Designing a minibinder for phosphatase NudJ

The target is phosphatase NudJ from Thiotrichaceae: MVWKPRVVVASVIEQAGRFLLVEEIINGVQVINQPAGHLEYGESLIEAVKRETLEETGYRFEPTALLGVLMLNSDDPERVYLRFTFTGQLLEKVANYQTDSDIIATHWLTPAEILAHPRLSPRSDLVFQAIHLYQSGQRLPLDSLVFTR

The starting binder is a 93-residue minibinder: GDELVEELIAEAEAELAKDAEELAARVERDPNAVVEAYLRGSEAFSKALRKFREANGGELFTERQRRAVKLAFREQVWRILGLDGVVERFRRS

Every structure and binding outcome here comes from prediction, and none has been measured.

What happens with L39→D, in the binder's second helix? The swap is predicted to impair binding severely. L39 lies against the target's F128, Q129 and H132. Aspartate still reaches Q129 and H132, even hydrogen bonding to the histidine, but loses F128. A polar bond is probably poor compensation for nonpolar contact with that ring. The starting binder remains the baseline, the best design so far.

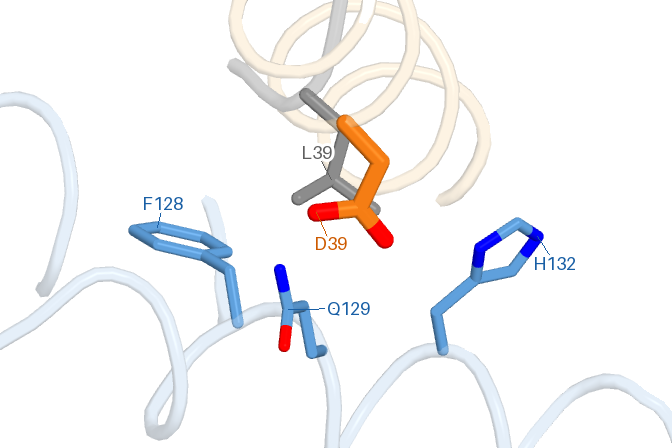
L39→D beside target F128, Q129 and H132, with the old side chain gray, the new one orange and target residues blue. Each close-up shows one of several predicted models, with close polar atoms joined by dashes; the description keeps to bonds found in a majority of the models.

How does the binder fare with V35→N, R66→L, R74→K and R91→Q together? This design scores below the baseline. N35 keeps valine's contacts with target P111, F128 and I131 but loses H132, and L66 gives up a salt bridge to target D75. K74 trades target P122 for L115, bonding to its backbone, while Q91 loses a faint touch on target A116 and P118. No single swap can be blamed, and none is kept.

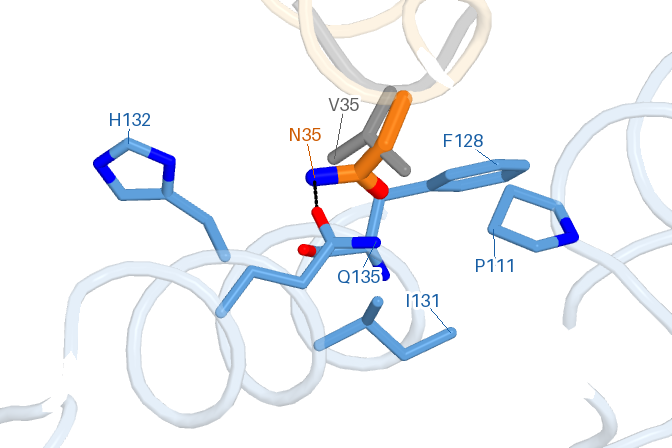
V35→N with target P111, F128, I131, H132 and Q135.

What does Y38→E do in the binder's second helix? It underperforms in silico by a wide margin. Tyrosine rests against target L115 and F128 and hydrogen bonds to D125. Glutamate keeps both nonpolar neighbors but loses the bond, and its negative charge likely suits neither that greasy surface nor the nearby aspartate.

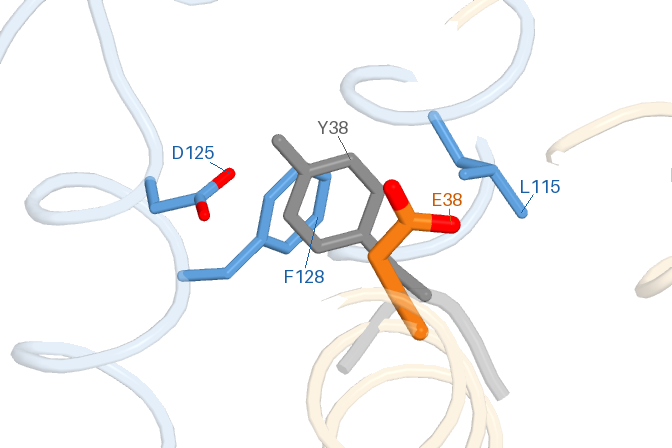
Y38→E with target L115, D125 and F128.

What if the binder takes N32→D, Y38→F, L39→P and F90→I at once? It is predicted to bind far worse. In the baseline, Y38 and L39 share target F128, F90 meets target A112 and E113, and N32 grazes target P111 and Q135. The new design cannot be placed reliably on the target, so its contacts are unknown. Proline tends to disrupt helices, making P39 a suspect, although its effect is not isolated.

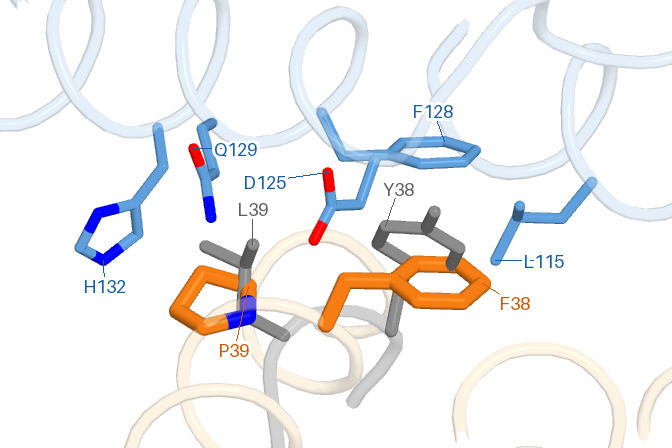
Y38→F and L39→P with target L115, D125, F128, Q129 and H132.

How does L39→Y alone compare with the baseline? It scores far below. Leucine's contacts with target F128, Q129 and H132 give way to an arrangement too uncertain to interpret. Since aspartate also does poorly here, a reasonable inference is that the site prefers a nonpolar side chain of moderate size.

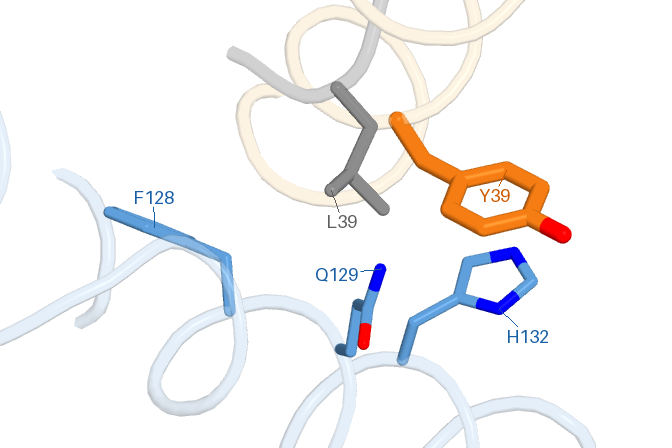
L39→Y with target F128, Q129 and H132.

What follows from F90→N, in the binder's fourth helix? The swap is predicted to be deleterious. Phenylalanine leans on target A112 and E113, whereas asparagine only brushes A112 and A116. The smaller, polar side chain probably covers too little of this target helix.

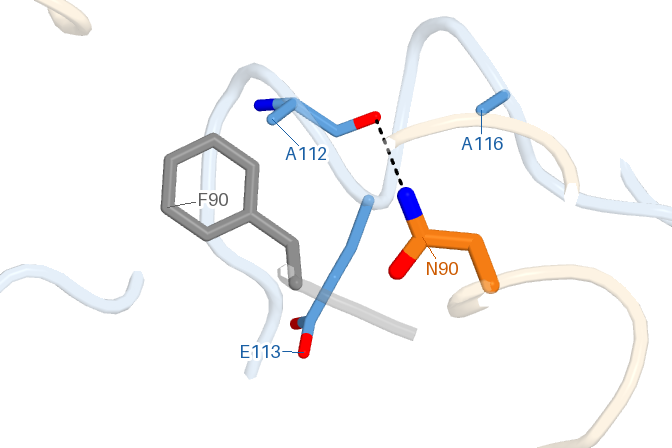
F90→N with target A112, E113 and A116, the old binder overlaid on the new pose.

What about E13→L, in the binder's first helix? This swap is predicted to improve binding, and it joins the baseline. Neither side chain has a lasting contact with the target, so direct contacts do not explain the gain. Elsewhere, binder R74 gains hydrogen bonds to the backbone of target I114 and L115, binder L83 meets target A112, and binder R67 no longer sits near the similarly charged target R79. Leucine may act indirectly, by changing how the binder's helices settle together.

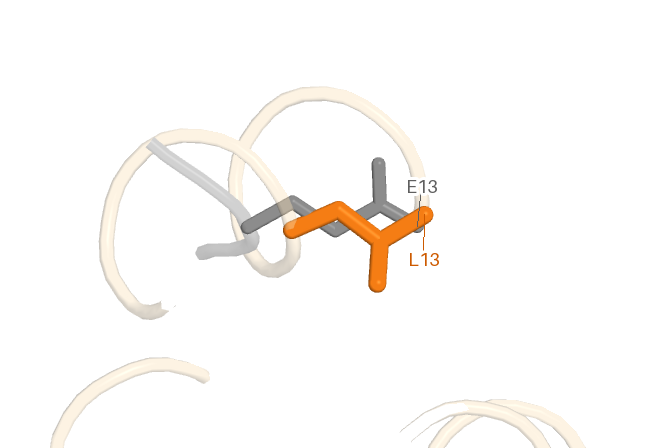
E13→L, with no target residue near enough to be drawn.

How does V34→W, in the second helix, affect this baseline? The design is predicted to bind much worse. Valine touches target P111 and A112, and tryptophan extends that reach to L115 and F128. However, binder Y38 loses its hydrogen bond to target D125, and binder N32 loses its hold on target Q135. The large ring seems to win its extra contacts at its neighbors' expense.

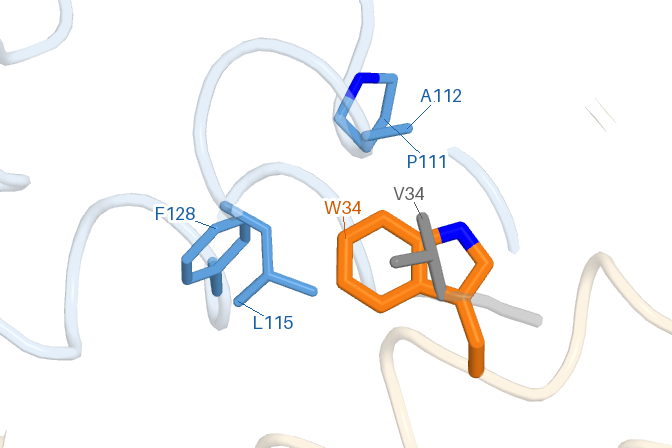
V34→W with target P111, A112, L115 and F128.

What does Y38→F do on its own? It underperforms the baseline in silico. The ring still lies against target L115 and F128, but without a hydroxyl it cannot hydrogen bond to D125. Because that group is the only difference between the two side chains, the comparison suggests that the bond itself is useful.

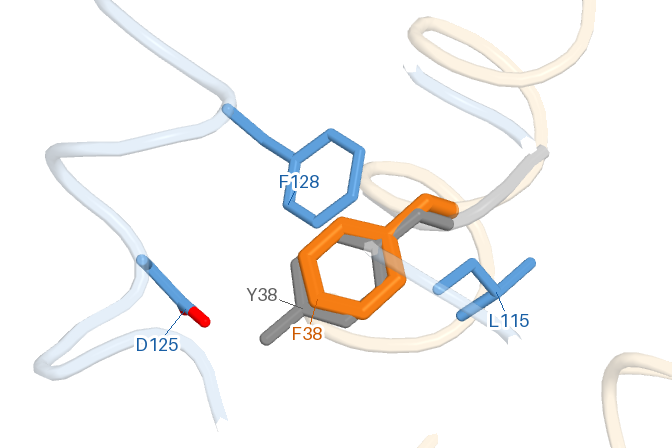
Y38→F with target L115, D125 and F128.

Where does V86→Y, in the binder's fourth helix, leave the design? It scores below the baseline. Valine sits against target E113 and A116, while tyrosine meets only A112. Binder L83 also loses target A112 and A116, so the bulkier residue may disturb the close fit between binder and target helices.

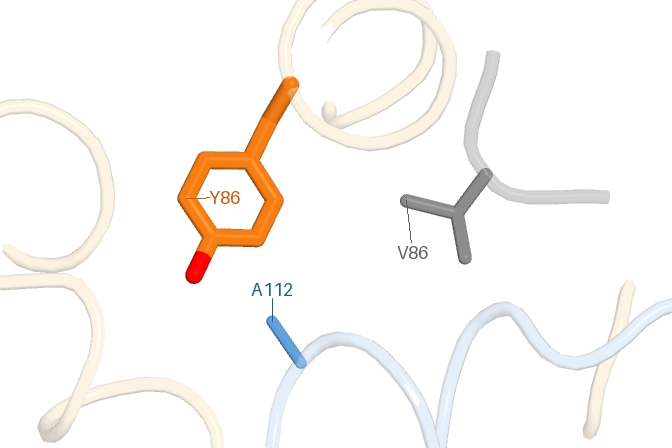
V86→Y with target A112, the old binder overlaid on the new pose.

And L83→W, one turn earlier in the same helix? It is predicted to impair binding. Leucine spans target A112, L115 and A116, of which tryptophan keeps only L115. Hydrogen bonds from binder N32 to target Q135 and from binder R74 to the backbone of target I114 also disappear. Alanines allow a partner to approach closely, which probably leaves little room for a double ring.

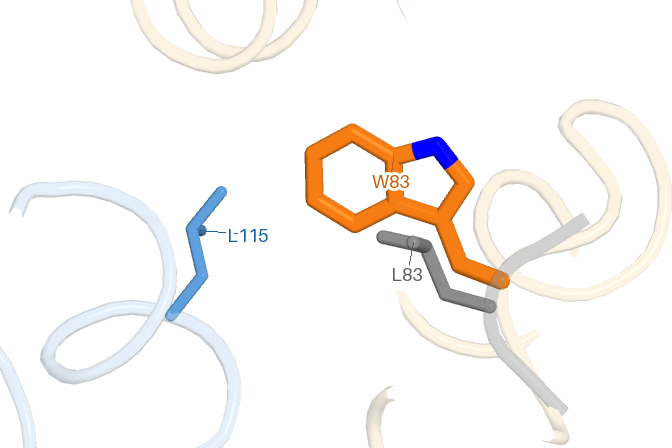
L83→W with target L115, the old binder overlaid on the new pose.

What is the effect of V34→L in the binder's second helix? The design is predicted to bind worse. Leucine touches target P111 and A112 just as valine does, so its own contacts offer no explanation. Elsewhere, binder L83 loses target A112 and L115, and binder R74 loses target S121. Together with the tryptophan result, this suggests that position 34 has little spare room.

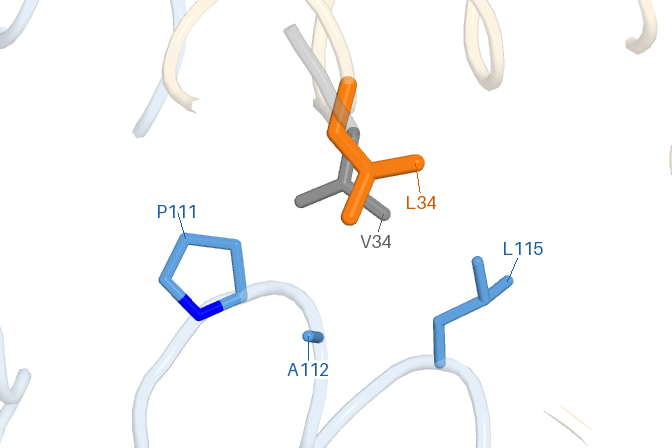
V34→L with target P111, A112 and L115.

How does the binder respond to Y38→L? The swap is predicted to be strongly deleterious. Leucine retains target L115 and F128 but cannot bond to D125. Binder V34 also loses target A112, and binder N32 and R74 lose hydrogen bonds to target Q135 and I114, respectively. The drop is larger than with phenylalanine, hinting that among nonpolar side chains a flat ring fits better.

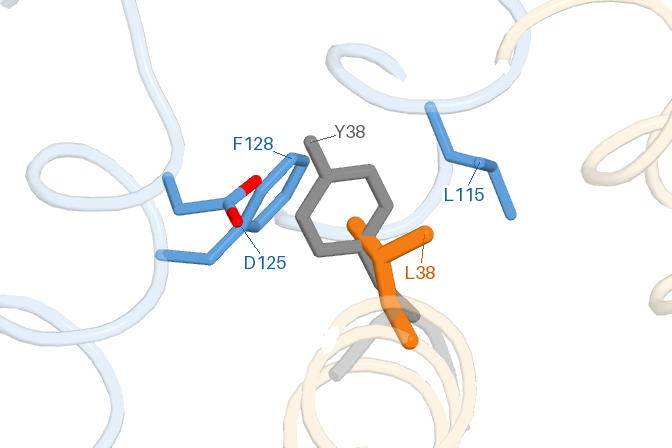
Y38→L with target L115, D125 and F128.

What does Y38→E do now that the baseline carries L13? It again scores below, though the gap is smaller than before. Contact with target L115 and F128 survives, the bond to D125 goes, and binder L83 slips from target A112 and A116. Every single swap at position 38 loses the D125 bond and underperforms, but the contacts do not explain why glutamate costs less than leucine here.

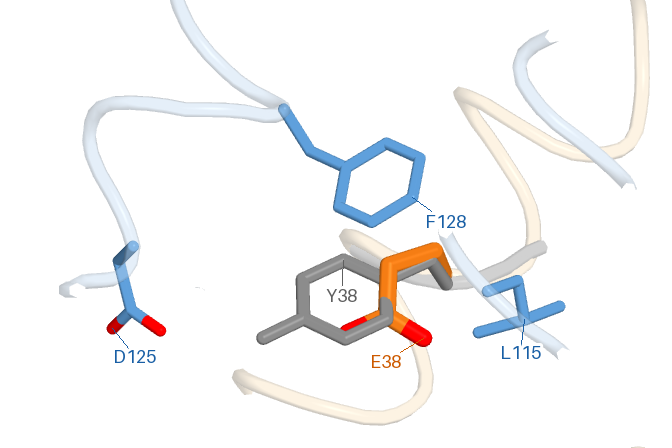
Y38→E beside target L115, D125 and F128.

What comes of L83→F in the binder's fourth helix? The design underperforms in silico. Like tryptophan, phenylalanine keeps target L115 and gives up A112 and A116. Binder R74 also loses its bonds to the backbone of target I114 and L115, along with its contact with S121. Both results suggest that leucine's branched shape fits this spot better than a rigid ring.

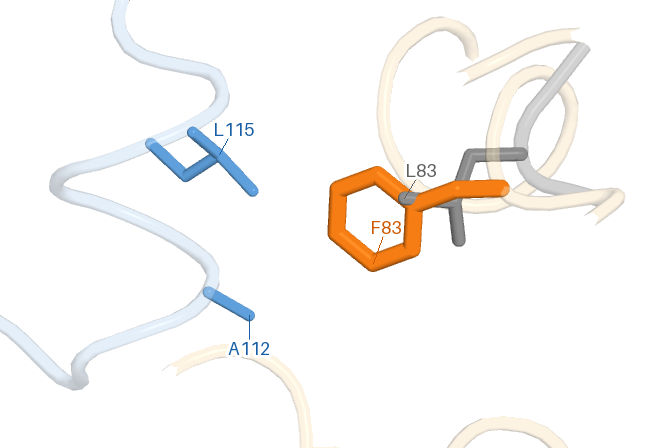
L83→F with target A112 and L115, the old binder overlaid on the new pose.

What happens with S42→A, in the binder's second helix? It is predicted to improve binding greatly, and A42 joins L13 in the baseline. Serine hydrogen bonds to target D125, which alanine only grazes. Binder Y38 now nestles against D125, and binder R74 shifts its backbone bonding from target I114 and L115 to P122. Alanine favors helices and needs no polar partner, so it may steady the helix and let tyrosine settle closer. A hydrogen bond at an interface is not always worth keeping.

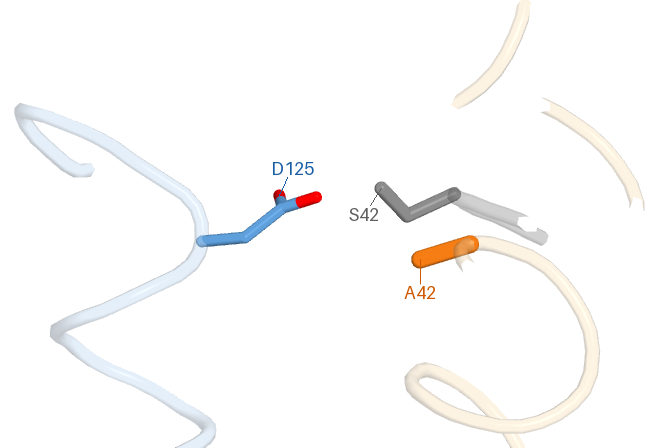
S42→A with target D125.

How does V86→L, in the fourth helix, fare against this baseline? It scores far below. Both side chains touch target A112, E113 and A116, so these contacts do not explain the size of the drop. Binder E59 comes near the similarly charged target D75, and binder R74 moves its backbone bonding from target P122 back to I114 and L115. As with tyrosine here, extra bulk may nudge the binder out of position.

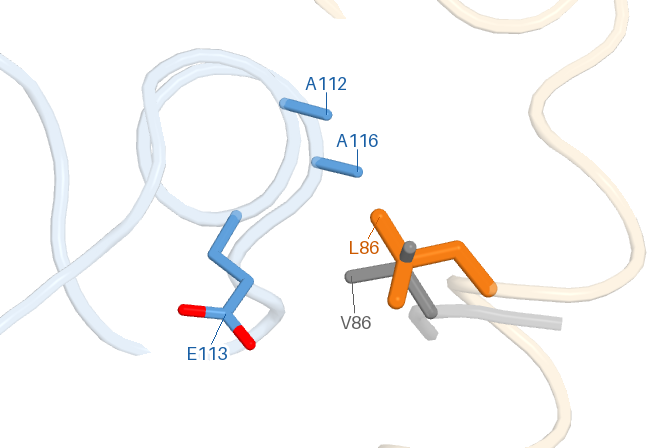
V86→L with target A112, E113 and A116.

What do E3→A, F45→R, V77→L and F90→L, one in each binder helix, do together? The design outperforms the baseline in silico, and all four swaps are kept. R45 forms a salt bridge with target D125, where F45 has no lasting target contact, while binder K70 gives up its own bridge to that aspartate. L77 settles against target L115, which valine only skims. L90 keeps phenylalanine's contacts with target E113, H117 and P118, and position 3 stays out of the interface. Binder R74 exchanges its backbone bond to target P122 for bonds to L115, H117 and L120. R45 and L77 are plausible contributors, but neither is tested alone.

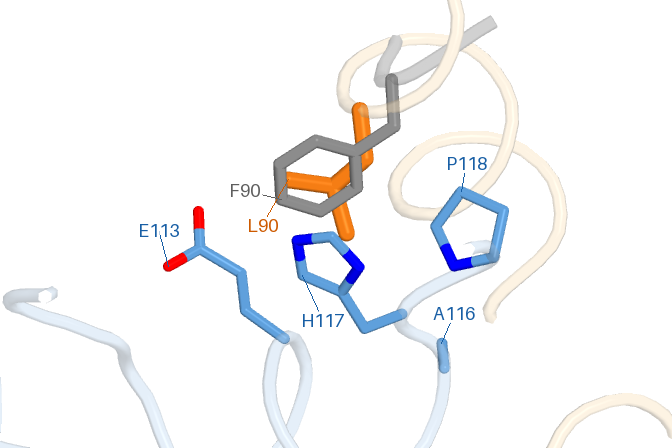
F90→L with target E113, A116, H117 and P118.

This last design is the best overall. It carries E3→A, E13→L, S42→A, F45→R, V77→L and F90→L, has a confidently modelled interface, and is predicted to bind far better than the starting binder.

Its sequence is: GDALVEELIAEALAELAKDAEELAARVERDPNAVVEAYLRGAEARSKALRKFREANGGELFTERQRRAVKLAFREQLWRILGLDGVVERLRRS

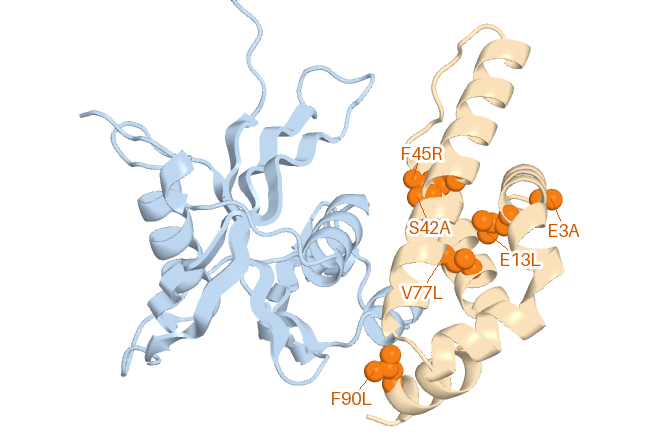
The whole final complex, with the target pale blue, the binder pale orange and side chains that differ from the start as orange spheres.

The predictions favor a binder that covers the target's nonpolar surface around P111, A112, L115, A116 and F128 with closely sized side chains. On the binder's second helix, that means a small valine at 34, leucine at 39 and tyrosine at 38, whose ring covers target L115 and F128 while its hydroxyl bonds to D125. On the fourth helix, L83 and V86 fit against the target's alanines, and position 90 appears to suit a sizeable nonpolar residue. Binder V35, L77 and W78 extend this cover in the final model, though none is tested separately.

Around that patch, the favored design pairs binder R45, R53 and R89 with target D125, D75 and E113, respectively, while binder R74 bonds to the target's backbone and binder N32 to target Q135. Their individual worth is unknown. Single swaps do support alanine over serine at binder position 42, and leucine over glutamate at 13, away from the interface. The predictions argue against extra bulk at 34 and 86, aromatic rings at 83, aspartate or tyrosine at 39, asparagine at 90, and giving up the tyrosine at 38.